Interviewer: The target is U-scoloptoxin(16)-Er7a from Ethmostigmus rubripes: WLSIGKIAIKDGKCDPKNGNLYAIGEKWYNDEDCFEITCVQGDKGSVAQQVASCPVHAVKPGCELVFPGGTYPKCCPYYECPNS

The starting antibody Fv, with heavy (HC) and light (LC) chains each numbered sequentially, is: VH: QVQLVQSGAEVKKPGASVKVSCKASGYAYDYYYRHWVRQAPGQGLEWMGRILLLNGETKYAPRLQDRVTMTRDTSTSTVYMELSSLRSEDTAVYYCARLGKSGVIAYWGQGTTVTVSS VL: DVVMTQSPLSLPVTLGQPASISCKSSQSLLDSNGNNDLHWFQQRPGQSPRRLIYKASNRDSGVPDRFSGSGSGTDFTLKISRVEAEDVGVYYCMQDLQGPSTFGQGTRLEIK

Here is the predicted structure of the unmutated complex.
Amino acid sequence: WLSIGKIAIKDGKCDPKNGNLYAIGEKWYNDEDCFEITCVQGDKGSVAQQVASCPVHAVKPGCELVFPGGTYPKCCPYYECPNS
Amino acid sequence: QVQLVQSGAEVKKPGASVKVSCKASGYAYDYYYRHWVRQAPGQGLEWMGRILLLNGETKYAPRLQDRVTMTRDTSTSTVYMELSSLRSEDTAVYYCARLGKSGVIAYWGQGTTVTVSS
Amino acid sequence: DVVMTQSPLSLPVTLGQPASISCKSSQSLLDSNGNNDLHWFQQRPGQSPRRLIYKASNRDSGVPDRFSGSGSGTDFTLKISRVEAEDVGVYYCMQDLQGPSTFGQGTRLEIK
Repeated sequence: WLSIGKIAIKDGKCDPKNGNLYAIGEKWYNDEDCFEITCVQGDKGSVAQQVASCPVHAVKPGCELVFPGGTYPKCCPYYECPNS
Repeated sequence: QVQLVQSGAEVKKPGASVKVSCKASGYAYDYYYRHWVRQAPGQGLEWMGRILLLNGETKYAPRLQDRVTMTRDTSTSTVYMELSSLRSEDTAVYYCARLGKSGVIAYWGQGTTVTVSS
Repeated sequence: DVVMTQSPLSLPVTLGQPASISCKSSQSLLDSNGNNDLHWFQQRPGQSPRRLIYKASNRDSGVPDRFSGSGSGTDFTLKISRVEAEDVGVYYCMQDLQGPSTFGQGTRLEIK
């Protein structure tokens, strides 16, 4: 799942407020929400963030979501069902 | 980055119902579990239940399951908790919470005080 | 329901001294992936709870390294190596292996 959104800009780079600045094409990770973020070209000379998030699958009633941890995409949750 | 903002304090009479809202602001990709936990004055934390924003599936604490209802509005990333047939022992601060790393409760709303008095 | 028992319930500590809080569960919290589903929260006066430790021993970002968690199975410990004034509050353990999720009674940490 990909989306593009606004991000803070500093010195012409993406500033996610994590202590680093990122040029267009550079990536960083949000392990809290399991995102891969890429700094991309924004409107007229600006920059934006492209967020890659976990796939949204069809819901499986009676199953539980398991959160394996790690960095995207390894941290994406999956369903674990009682008879598996 | 993600803030949980809850609706304001409520004063209710015994027998009434209360409905508390919890809206996620910031990134709107939180479609997993939202939990509700309450804390009576001077007391510890009591888990009330959770709702999966993806499909609305709920699990409630057995002690409360006859009186609690949780719903969601995915378009606004908002969940609601309604507690009916209120009693004085339901006087508490009600918190919503969402997951962080490893799918464990991590981020809590500011709390909503509900006072049930005759 | 899994019963979580904390001790002590009241913990007066001198500034700069260590503190230790015990949490015992009525059944094992070891999951099928080898993780202990035991978590620690801090609630400062007048504030919402804050996660300190998840999965028994993992410190959240922004949590000072004087906090550490240990234990496995049914016996868990939260340690503060040198208590500071900002550590005043109530500490809760929580399990989420078995529904419903349950909390310990809380340990009130106070400065003597």

Designer: Every structure and outcome here is a computed prediction, with nothing measured in a lab.

Interviewer: What does HC Y29R do in CDR-H1?

Designer: It is computed to be about neutral, so the starting design remains our template. Tyrosine hydrogen-bonds to target S3 and rests against F35, while arginine only grazes F35. Those tyrosine contacts appear dispensable.

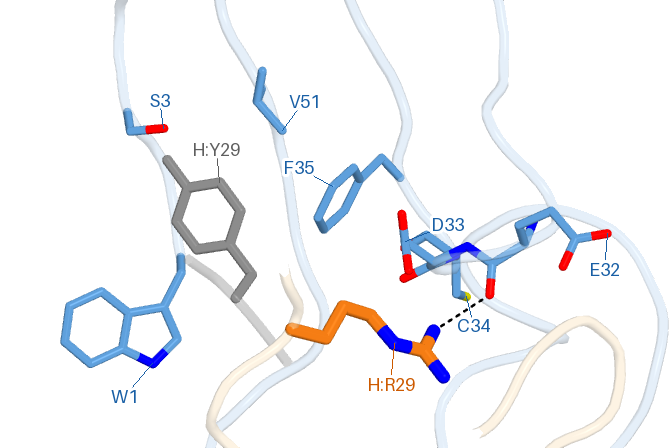
HC Y29R near target S3 and F35, with the old side chain gray, the new one orange and target residues blue. Dashes in these pictures mark polar contacts in a single prediction; the description keeps to bonds found in a majority of the models.

Interviewer: And HC Y32F together with HC R98H?

Designer: The pair is computed to be strongly unfavorable. In the template, HC Y32 lies against target L65, F67 and P77, and HC R98 in CDR-H3 forms a salt bridge with target D33. Mostly uncharged histidine would probably weaken that pairing, but the variant has no reliable pose, and neither mutation can be blamed alone.

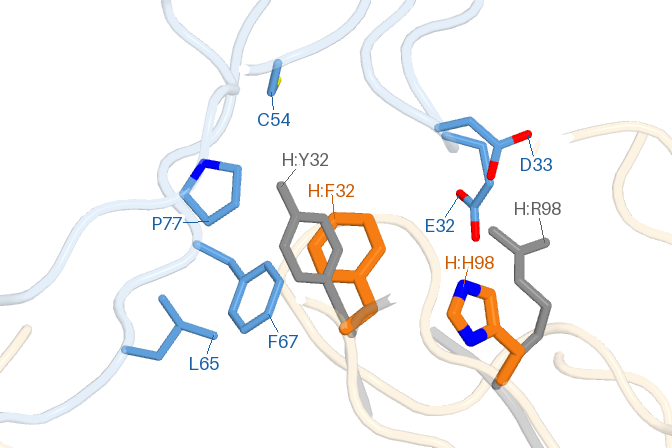
HC Y32F and R98H with target D33, L65, F67 and P77.

Interviewer: What about HC K101A in CDR-H3?

Designer: This is computed to be favorable and becomes the template. Lysine lies against target D31 and E32, with a backbone hydrogen bond to E32. Alanine keeps that bond and adds backbone-to-backbone bonds with target E32 and G69, suggesting that a small side chain lets the loop settle closer. The pose shifts, and HC Y31 gains contact with target P77 while HC R50 loses its salt bridge to target E64.

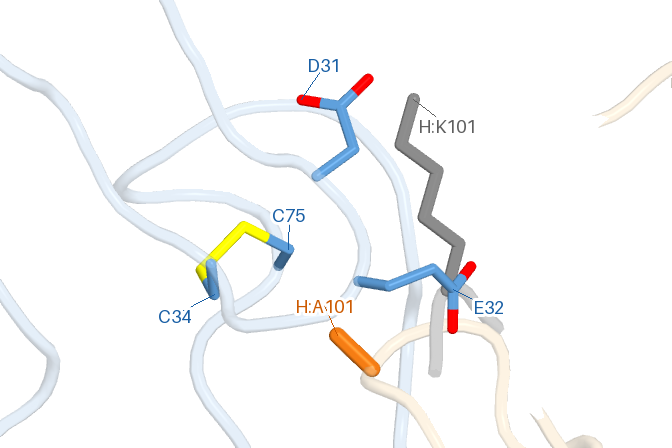
HC K101A near target D31 and E32, with the old binder laid onto the new pose.

Interviewer: How does HC L52I fare in CDR-H2?

Designer: It is computed to be unfavorable. Leucine touches target L65, whereas isoleucine finds no stable contact, and HC A101 loses its bond to target G69. Branching nearer the backbone may fit this spot less well.

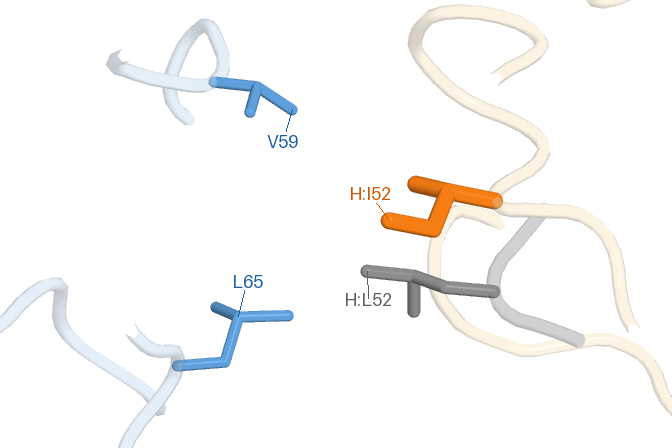
HC L52I beside target V59 and L65.

Interviewer: And HC S102I in CDR-H3?

Designer: That mutation is computed to be favorable, so it joins HC A101 in the template. Serine's hydrogen bond to target E32 gives way to glancing contacts with E32, F67 and G69, which hardly explain the gain. The benefit may be indirect: HC Y32 now bonds to the backbone of target D33, and HC Y31 meets target V56, although HC R98 loses a bond to target E32.

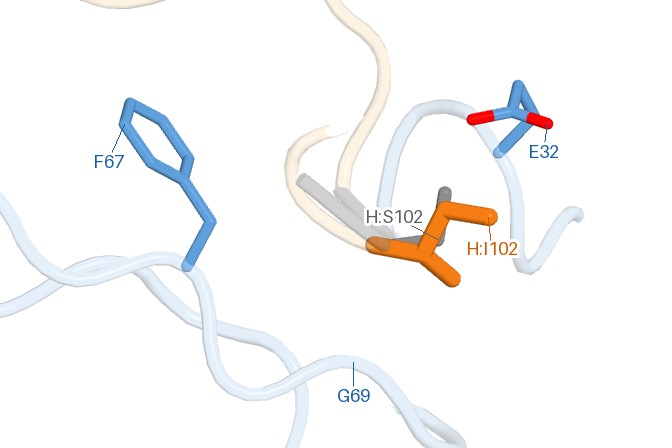
HC S102I with target E32, F67 and G69.

Interviewer: What if lysine returns, with HC A101K?

Designer: The reversal is computed to be strongly unfavorable. Lysine makes a salt bridge with target E32, but the pose shifts and the backbone-to-backbone bonds to E32 and G69 disappear, as does the bond from HC Y32 to target D33. Close backbone approach seems to matter more here than matching charges.

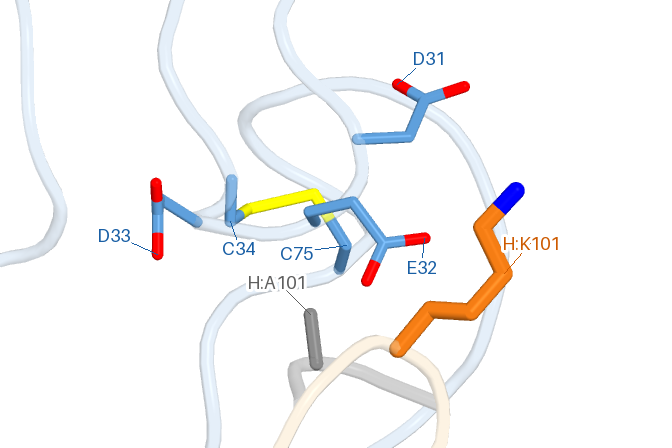
HC A101K near target D31, E32 and D33.

Interviewer: What happens next door with HC G100R?

Designer: It is computed to be highly unfavorable. Glycine just brushes target E32 and F67, and with arginine the complex cannot be placed with confidence. The loop may lack room for it or need glycine's flexibility.

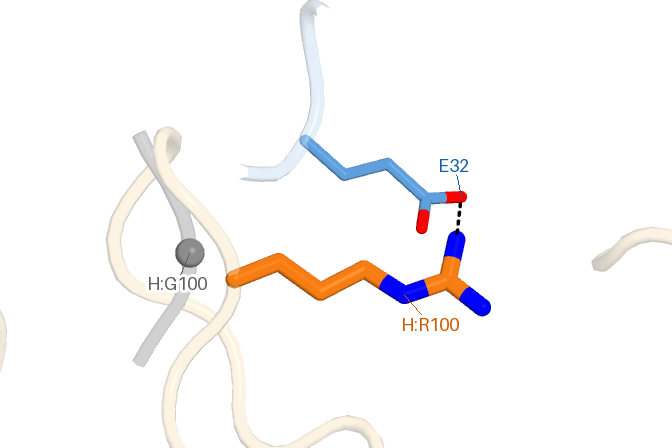
HC G100R beside target E32.

Interviewer: And HC A106V, further along CDR-H3?

Designer: Valine is computed to be unfavorable. Both residues sit against target E32, and HC Y31 even gains contact with target P55, so the contacts don't explain the decline.

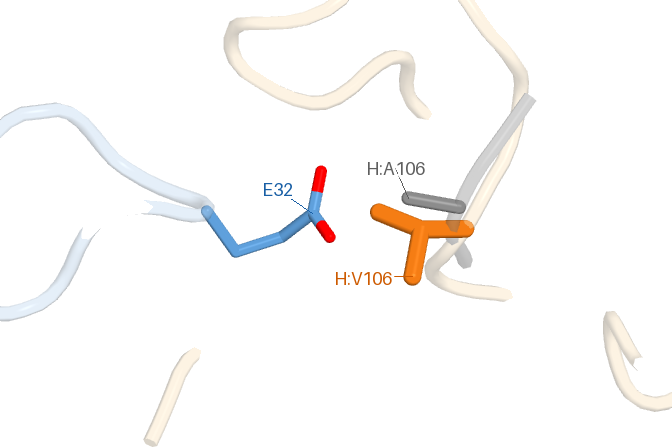
HC A106V next to target E32.

Interviewer: How about HC A101Y?

Designer: This variant is computed to be very unfavorable. No dependable pose emerges, but a bulky ring plausibly blocks the approach to the backbones of target E32 and G69 that alanine allows.

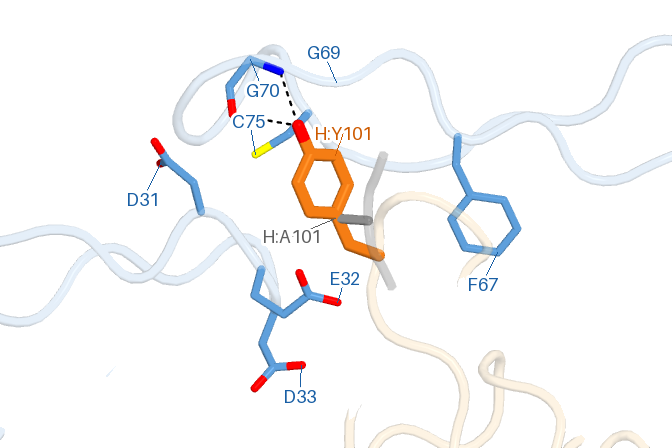
HC A101Y among target E32, F67 and G69.

Interviewer: What does pairing HC Y29F with HC A101K do?

Designer: Together they are computed to be strongly unfavorable. Phenylalanine still touches target F35 but lacks the hydroxyl for tyrosine's current hydrogen bond to target S53. The pose shifts again, and HC K101 lacks the backbone pairing with target E32 and G69. Lysine alone is already very costly, so phenylalanine's share is unclear.

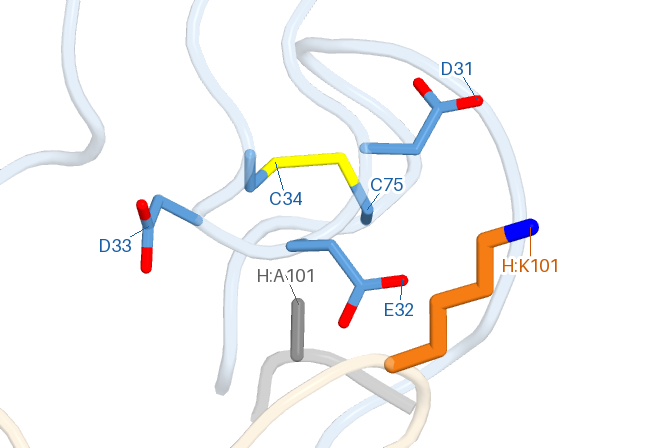
HC A101K with target D31, E32 and D33.

Interviewer: And HC Y32L with HC G100S?

Designer: The combination is computed to be unfavorable. Serine adds hydrogen bonds to target E32, while leucine keeps contact with target F67 but loses tyrosine's bond to the D33 backbone. HC Y33 also leaves target F67, and HC L52 leaves target L65. The losses seem to outweigh the gains, though the two effects can't be separated.

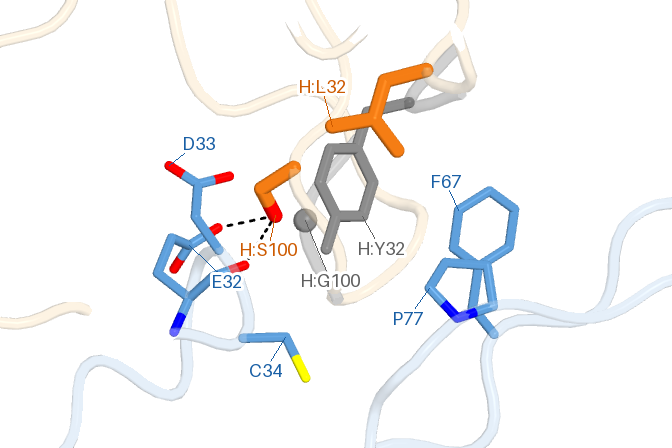
HC Y32L and G100S near target E32, D33 and F67.

Interviewer: What about HC N55S in CDR-H2 plus HC A101D?

Designer: They are computed to be highly unfavorable, and the modelled placement is uncertain. HC N55 has no lasting contact in the template, whereas aspartate at HC 101 would bring negative charge close to target E32. That makes aspartate the likelier cause, without proving it.

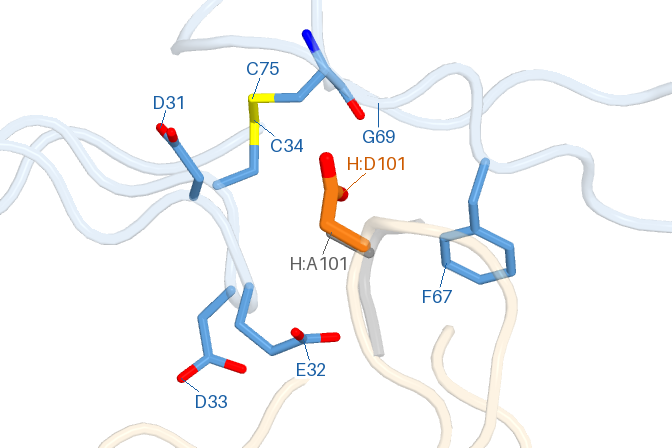
HC A101D among target D31, E32, D33 and G69.

Interviewer: How does HC V104K in CDR-H3 turn out?

Designer: It is computed to be very unfavorable. Valine makes no consistent target contact and the variant yields no trustworthy pose, so contacts offer no explanation. Perhaps valine supports the loop's shape.

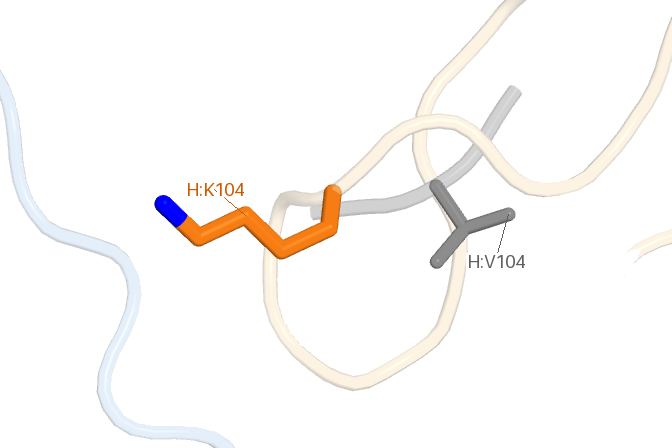
HC V104K, with no target residue close enough to draw.

Interviewer: And HC L52W?

Designer: Tryptophan is computed to be unfavorable. It keeps leucine's contact with target L65 and reaches Y79, but HC Y31 loses target V56. Taken with isoleucine, this suggests that leucine's shape counts for more than added hydrophobic surface.

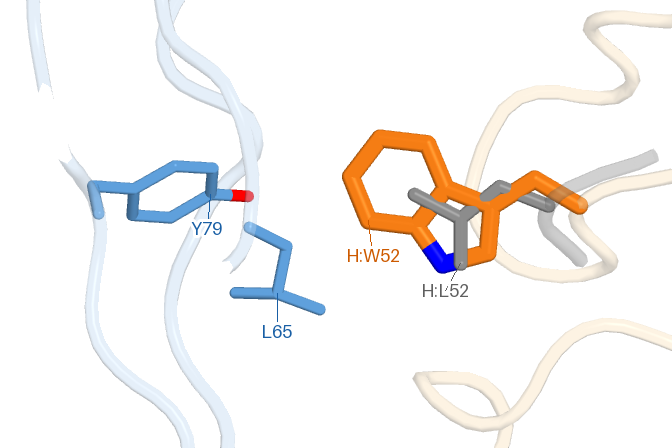
HC L52W beside target L65 and Y79.

Interviewer: What does HC Y32I do?

Designer: It is computed to be strongly unfavorable. Isoleucine still touches target F67 but gives up both the packing and the hydrogen bond at D33. As in the leucine variant, HC Y31, Y33 and L52 lose hydrophobic contacts, so tyrosine may help seat its neighbors.

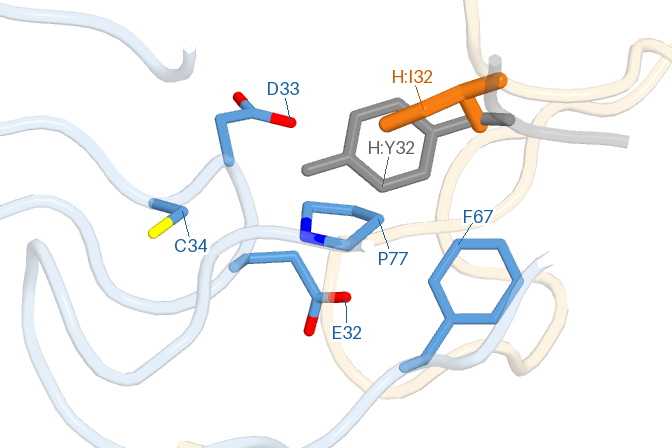
HC Y32I with target D33, F67 and P77.

Interviewer: And HC A101T?

Designer: Even threonine is computed to be very unfavorable. The backbone bond to target G69 survives, but alanine's contacts with E32 vanish, and HC Y32 loses its bond to target D33. A modest branched side chain already seems too large.

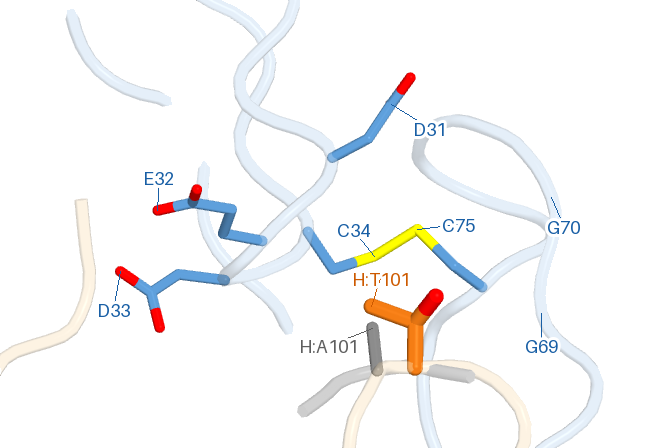
HC A101T near target E32, D33 and G69.

Interviewer: What about HC L99D in CDR-H3?

Designer: The change is computed to be unfavorable. Leucine rests on target F67, while aspartate holds no stable contact. A short, charged group is probably a poor partner for that aromatic ring.

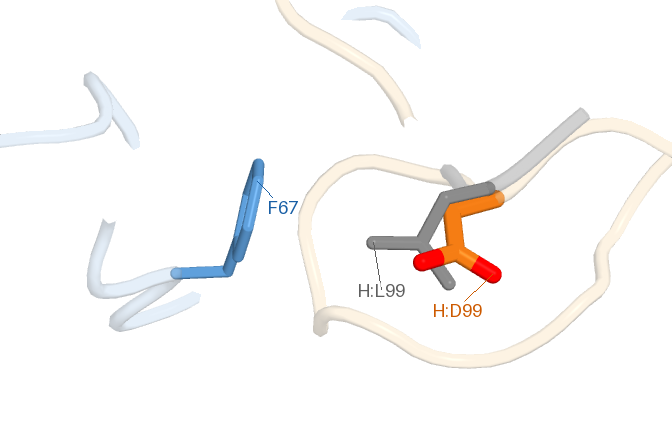
HC L99D beside target F67.

Interviewer: And HC Y29Q with HC Y33W, both in CDR-H1?

Designer: This pair is computed to be favorable and enters the template. Glutamine stays against target F35 and trades tyrosine's hydrogen bond to S53 for one to the D33 backbone. Tryptophan keeps the aromatic contact with target F67. Elsewhere, HC Y32 gains target P77 and HC L54 gains target Y79. Either mutation, or both, could be responsible.

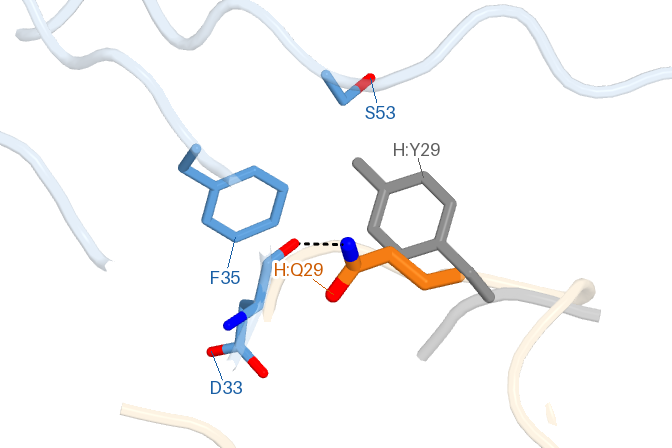
HC Y29Q with target D33, F35 and S53.

Interviewer: Which design comes out best overall?

Designer: The one carrying HC Y29Q, Y33W, K101A and S102I, which is computed to be far more favorable than the start and has a confidently predicted interface: VH: QVQLVQSGAEVKKPGASVKVSCKASGYAQDYYWRHWVRQAPGQGLEWMGRILLLNGETKYAPRLQDRVTMTRDTSTSTVYMELSSLRSEDTAVYYCARLGAIGVIAYWGQGTTVTVSS VL: DVVMTQSPLSLPVTLGQPASISCKSSQSLLDSNGNNDLHWFQQRPGQSPRRLIYKASNRDSGVPDRFSGSGSGTDFTLKISRVEAEDVGVYYCMQDLQGPSTFGQGTRLEIK

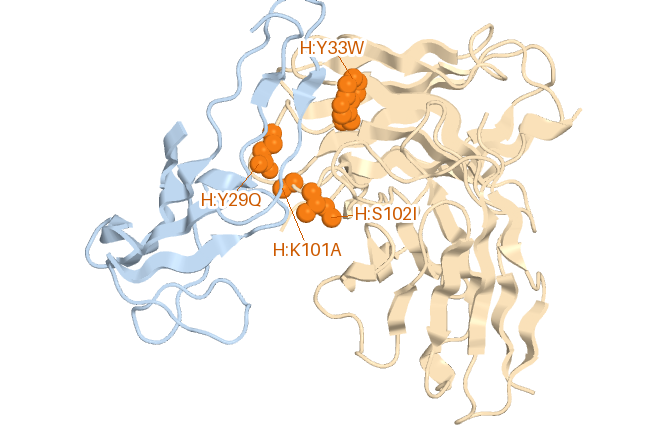
The whole final complex, with the target pale blue, the binder pale orange and side chains that differ from the start as orange spheres.

Interviewer: So what does this target want from a binder?

Designer: The predictions favor a CDR-H3 that pairs its backbone with target E32 and G69. Alanine suits HC 101 best among the residues tried, alongside glycine at HC 100, isoleucine at HC 102 and alanine at HC 106. The target's acidic loop finds its charge partners elsewhere, with HC R98 meeting D33 and LC R51 meeting E32.

They also favor covering the target's hydrophobic surface. Target F67 takes the aromatic HC Y32 and W33 plus the aliphatic HC L99, target L65 takes HC L52, and target V56 and P77 take HC Y31. Both tyrosines also hydrogen-bond to the target backbone, as does glutamine at the more tolerant HC 29.

The predictions argue against larger residues at HC 101, arginine at HC 100, lysine at HC 104, aspartate at HC 99, aliphatic replacements for HC Y32 and reshaping HC L52. An added salt bridge or contact appears to be a poor trade when it disturbs the backbone pairing or the hydrophobic fit.